Interviewer: The target is a death-on-curing family toxin from a Chloroflexota type II toxin-antitoxin system: MTDIRYLNVVELIIINEELIGGRSQLRDVDLLESAVLRPMTSAFGEDAYPTIHDKAAALFHSLSRNHAFVDGNKRTSVVATILFLQLNGYTVTWDAHEALDFVLKIAQGETDWTVIADWLRTNSTPMR

The starting binder, our first parent, is a nanobody: ELQLVESGGGLVQAGGSLTVSCAASGFTFSLFIMGWSRQAPGKERELVAYIFNNGSAHYEDTVKGRFTISRDNAKNTLYLQMNSLKPEDTAMYYCAKRLVPSLPPLYWGQGTQVTVSG

Where do they meet?

Designer: On a largely helical surface. Numbering each chain sequentially, binder Leu31 in CDR1 lies against target Glu11 and Leu83. In CDR2, Phe52 meets target Gln86 and Met127, and Asn53 meets target Leu87. In CDR3, Leu99 and Val100 cover target Ile15, Leu19, Val79 and Ile82, while Lys97 and Leu106 engage target Glu18. All structures and outcomes here are computed, not measured.

Interviewer: What does p.Leu31Phe do in the first trial?

Designer: It ranks about level with the parent, which stays. The ring keeps target Glu11 and Leu83 and adds Ile14 and Ile15. However, the pose shifts, giving CDR3 new contacts while binder Asn53 leaves target Leu87, so gains and losses may cancel.

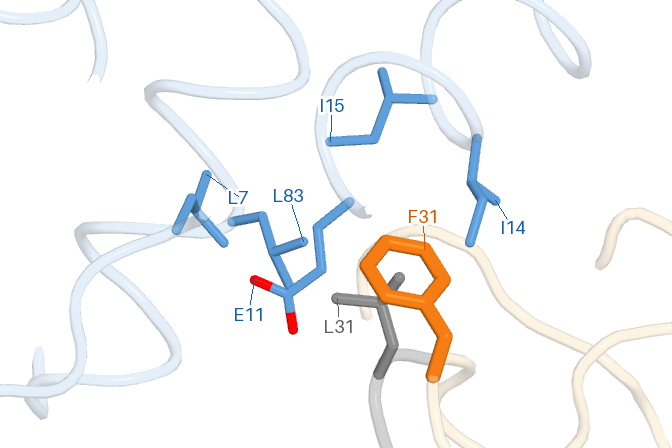
The p.Leu31Phe replacement, old side chain gray and new orange, with target Glu11, Ile14, Ile15 and Leu83 in blue. In every panel, a dashed line is a polar contact in that particular model; the text counts only contacts that most of the models share.

Interviewer: And p.Pro101His?

Designer: It ranks worse. The proline only grazes target Gln86, and the variant cannot be placed reliably. Contacts do not explain the loss.

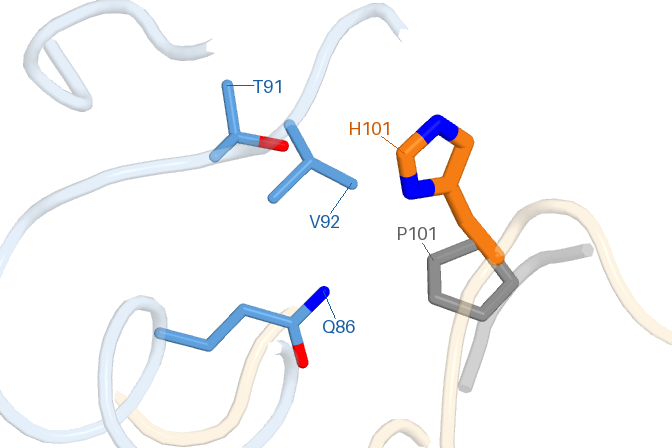
The p.Pro101His replacement with target Gln86, Thr91 and Val92.

Interviewer: What about p.Leu99Val + p.Leu106His?

Designer: The predicted effect is negative. In the parent, Leu99 reaches target Ile15, Leu19 and Val79, and Leu106 rests on target Glu18. The variant has no dependable pose. Valine may be too short for that hydrophobic patch, but either replacement could be responsible.

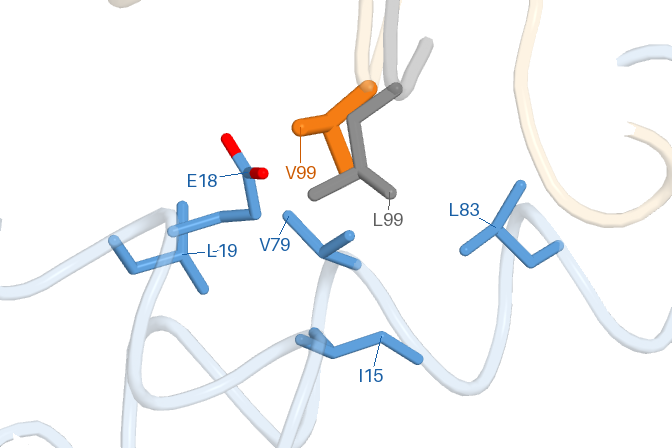
The p.Leu99Val replacement with target Ile15, Leu19 and Val79.

Interviewer: How does p.Leu31Val + p.Leu106Tyr fare?

Designer: It comes out behind in the prediction, with an uncertain pose. Valine might not span target Glu11 and Leu83 as leucine does, or tyrosine might fit poorly beside target Glu18. This trial cannot separate them.

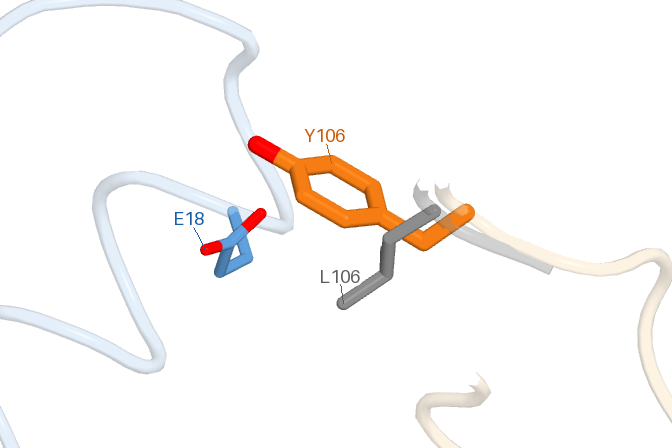
The p.Leu106Tyr replacement, overlaid on the parent's pose, with target Glu18.

Interviewer: What happens with p.Asn53Gln?

Designer: Predicted affinity increases greatly, and this becomes the parent. Glutamine touches target Leu87 as asparagine did, and binder Ser56 now meets target Met127. The extra methylene may let CDR2 settle more comfortably while keeping an amide, though the contact change is modest for such a gain.

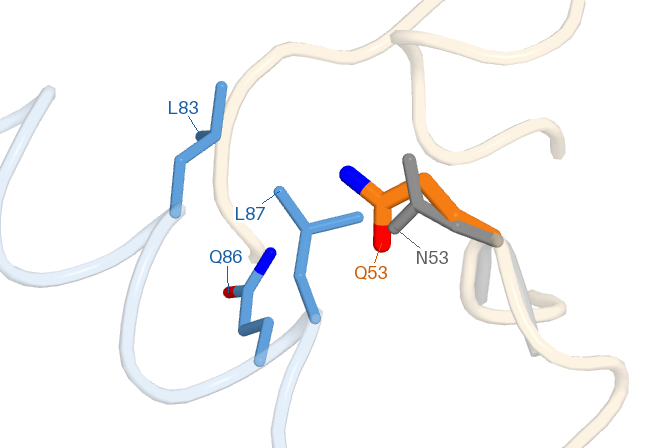
The p.Asn53Gln replacement with target Leu83, Gln86 and Leu87.

Interviewer: And p.Phe52Thr?

Designer: It is far inferior by the score. The parent's phenylalanine lies across target Gln86, Thr91 and Met127, whereas threonine yields no trustworthy pose. A small polar group probably cannot replace a broad ring against the methionine.

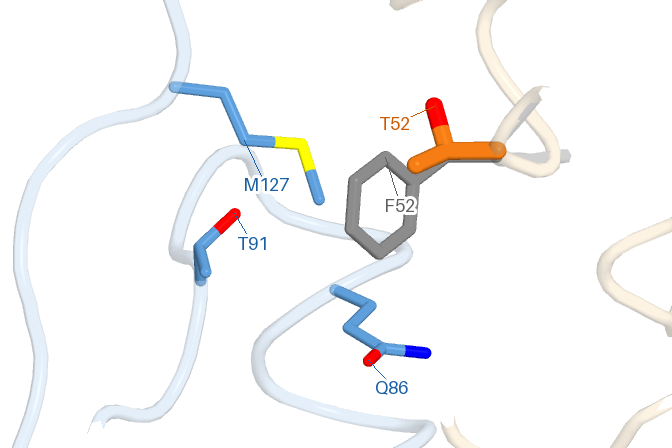
The p.Phe52Thr replacement with target Gln86, Thr91 and Met127.

Interviewer: What does p.Val100Lys do?

Designer: Predicted affinity decreases. Valine sits on target Ile82, while lysine instead reaches target Val92 and hydrogen-bonds to the backbone of Trp94. The binder shifts, making new contacts but separating its Leu31, Phe52 and Ser56 from target Leu83, Gln86 and Met127, respectively. The new bond apparently does not repay that rearrangement.

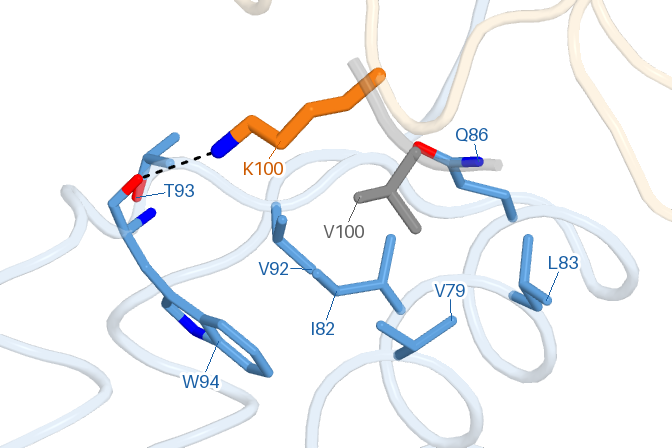
The p.Val100Lys replacement with target Ile82, Val92 and Trp94.

Interviewer: How about p.Leu106Ile?

Designer: The predicted effect is neutral, so leucine stays. Both isomers lean on target Glu18, suggesting that the branch position matters little here.

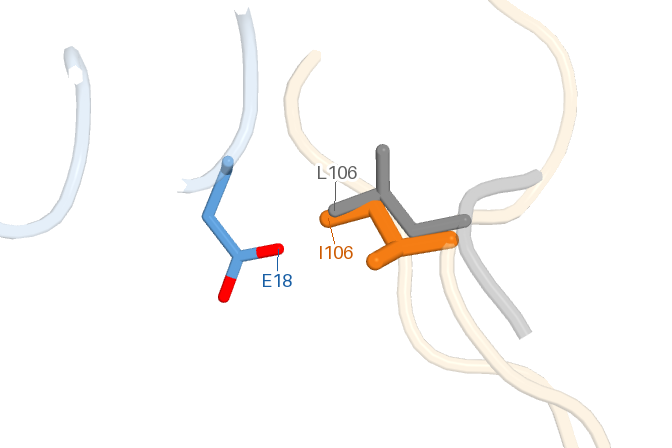
The p.Leu106Ile replacement with target Glu18.

Interviewer: And p.Phe32Val + p.Leu99His?

Designer: The pair ranks far worse. In this parent, Phe32 touches target Glu18, and Leu99 sits among target Leu19, Val79 and Leu83. No convincing pose emerges for the variant. Polar histidine may suit that greasy patch poorly, although losing the phenylalanine could also contribute.

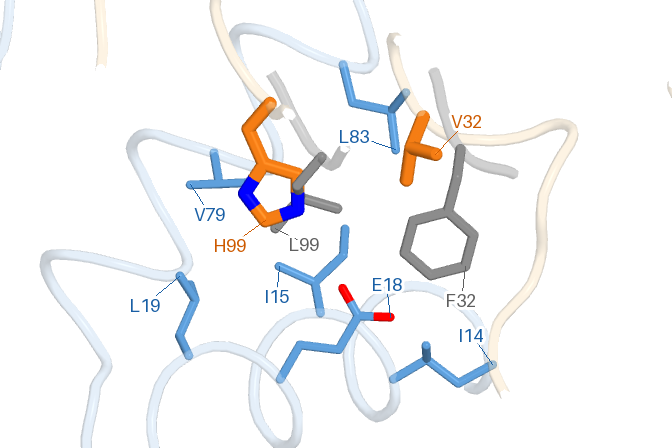
The p.Phe32Val + p.Leu99His replacements with target Glu18, Leu19, Val79 and Leu83.

Interviewer: What comes of p.Pro101Leu?

Designer: It roughly ties in the prediction, and proline is retained. Leucine likewise only brushes target Gln86, while binder Leu99 trades target Leu19 for Ile15. Proline's rigidity therefore seems dispensable, and its loss is unlikely to explain the histidine result here.

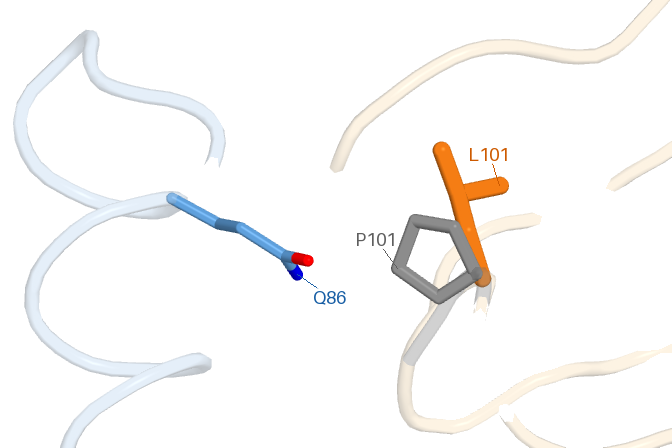
The p.Pro101Leu replacement with target Gln86.

Interviewer: What about p.Leu31His?

Designer: Predicted affinity decreases sharply. Leucine's fit against target Glu11 and Leu83 gives way to an unreliable pose. Since phenylalanine is tolerated in the starting design, histidine's polarity is a likelier cause than its size.

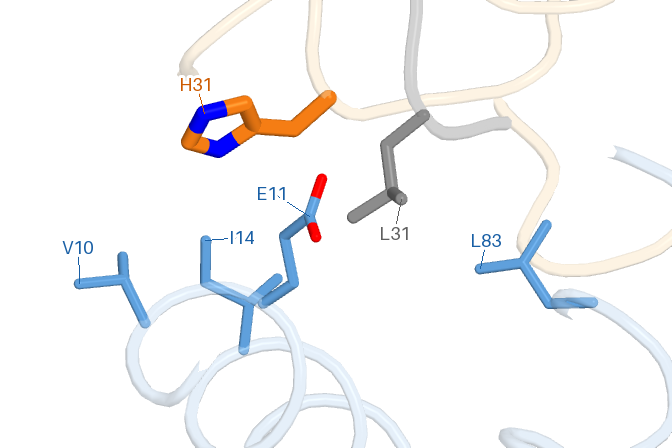
The p.Leu31His replacement with target Glu11, Ile14 and Leu83.

Interviewer: And p.Leu106Lys?

Designer: It comes out ahead in the prediction and is carried forward. Where leucine simply touched target Glu18, lysine hydrogen-bonds to that residue's backbone. Binder Gln53 gains a hydrogen bond to target Gln86, and binder Leu99 exchanges target Leu19 for Ile15 and Glu18. A long, flexible donor may anchor this edge, although it forms no modelled salt bridge.

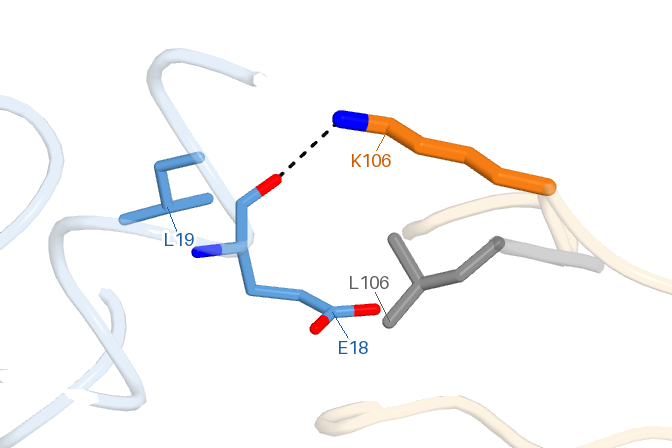
The p.Leu106Lys replacement with target Glu18 and Leu19.

Interviewer: How does p.Leu31Tyr fare?

Designer: The predicted effect is strongly negative. Tyrosine keeps target Glu11 and Ile14 but leaves Leu83 for Val10. The pose moves, and despite new contacts elsewhere, binder Gln53 loses its hydrogen bond to target Gln86 and its contact with Leu87, while binder Ser56 leaves target Met127. As with histidine, a polar group seems unwelcome near target Leu83.

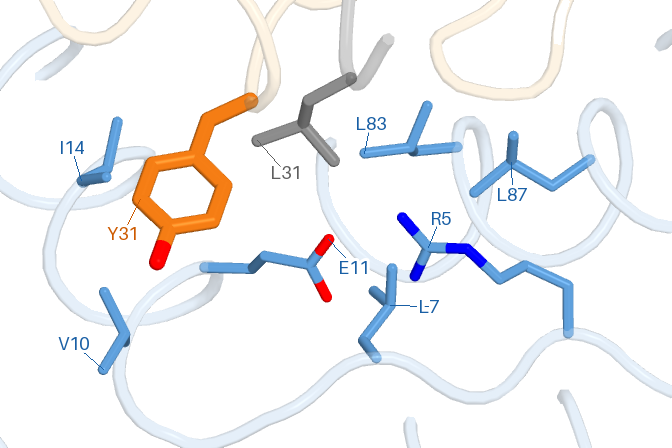
The p.Leu31Tyr replacement with target Val10, Glu11, Ile14 and Leu83.

Interviewer: What happens with p.Phe52Trp + p.Ser56Asp?

Designer: It falls far behind in the prediction. Tryptophan retains target Gln86 and Met127, but aspartate only skims target Met127 and Arg128, whereas serine rested against the methionine. Binder Leu99 also loses a backbone hydrogen bond to target Gln86. The cause could be the added bulk, a poorly paired charge, or both.

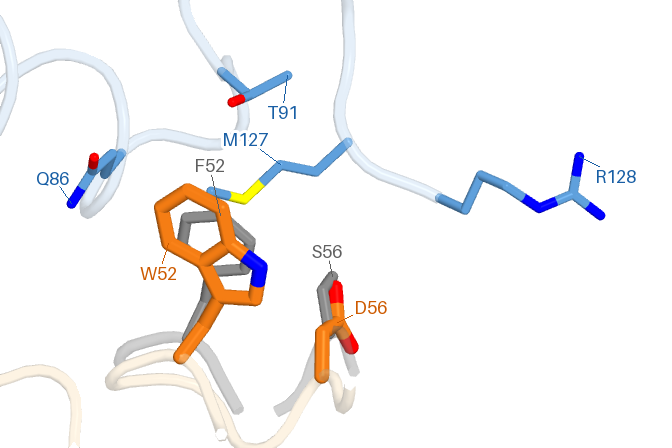
The p.Phe52Trp + p.Ser56Asp replacements with target Gln86, Met127 and Arg128.

Interviewer: And p.Phe52Tyr?

Designer: Predicted affinity is essentially unchanged, so phenylalanine stays. Tyrosine preserves the contacts with target Gln86 and Met127 and adds Thr91. The shared ring probably does the work, with room for a hydroxyl.

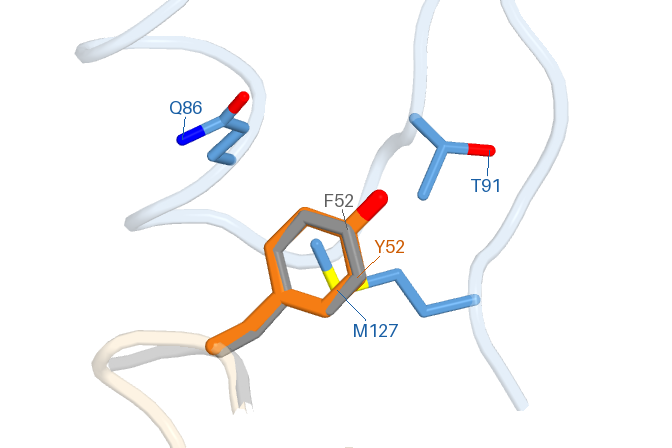
The p.Phe52Tyr replacement with target Gln86, Thr91 and Met127.

Interviewer: What about p.Phe52Ile?

Designer: It ranks much worse. Without the ring against target Gln86 and Met127, the binder's placement becomes uncertain. Alongside threonine and tyrosine, this suggests that a flat aromatic face matters more than hydrophobicity alone.

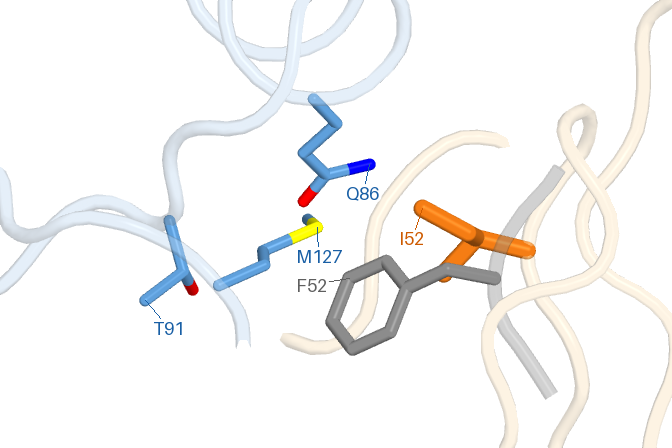
The p.Phe52Ile replacement with target Gln86, Thr91 and Met127.

Interviewer: What does p.Thr28Lys + p.Ser56Asn do?

Designer: It is superior by the score, and both replacements are kept. Threonine scarcely reached target Ile14, whereas lysine lies against it and forms a salt bridge with target Glu11, despite approaching the positively charged target Arg5. Asparagine maintains serine's contact with target Met127. The salt bridge plausibly helps, but neither replacement is assessed alone.

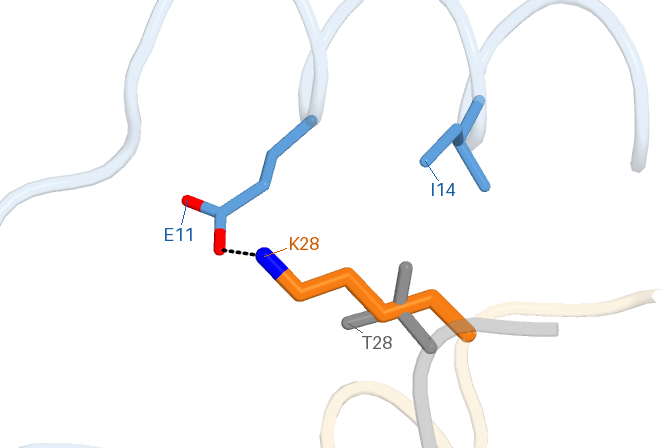
The p.Thr28Lys replacement with target Glu11 and Ile14.

Interviewer: Which design ranks best overall?

Designer: The one carrying p.Thr28Lys + p.Asn53Gln + p.Ser56Asn + p.Leu106Lys: ELQLVESGGGLVQAGGSLTVSCAASGFKFSLFIMGWSRQAPGKERELVAYIFQNGNAHYEDTVKGRFTISRDNAKNTLYLQMNSLKPEDTAMYYCAKRLVPSLPPKYWGQGTQVTVSG

It ranks far better than the start, and its predicted interface is moderately confident.

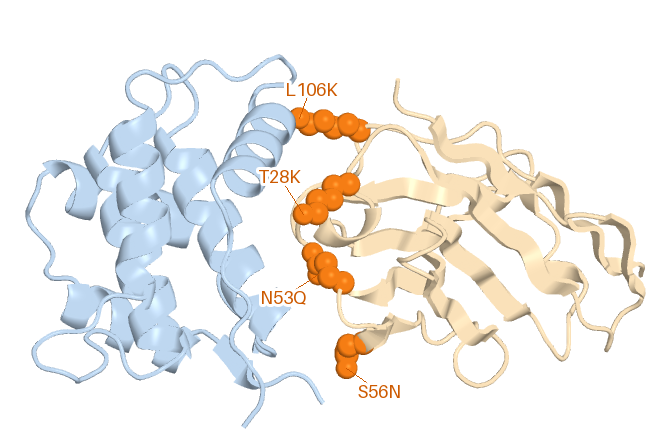
The whole final complex, target pale blue and binder pale orange, with side chains that differ from the start as orange spheres.

Interviewer: So what does this target want from a binder?

Designer: The predictions favor a nonpolar centre, with binder Leu31 against target Ile14 and Leu83, binder Leu99 against target Ile15 and Val79, and binder Val100 on target Ile82. Beside it, they favor phenylalanine or tyrosine at binder position 52, over target Gln86 and Met127, and glutamine at binder position 53, reaching target Gln86 and Leu87.

Around that centre, they favor long side chains with polar partners. Binder Lys97 forms a salt bridge with target Glu18, and binder Lys106 bonds to the same residue's backbone. Binder Lys28 pairs with target Glu11, though its benefit is seen only together with binder Asn56.

On the binder, the predictions argue against polar rings at 31, threonine or isoleucine at 52, lysine at 100 and histidine at 101. Valine or histidine at 99, tryptophan at 52 and aspartate at 56 are also suspect, but that evidence comes only from paired replacements.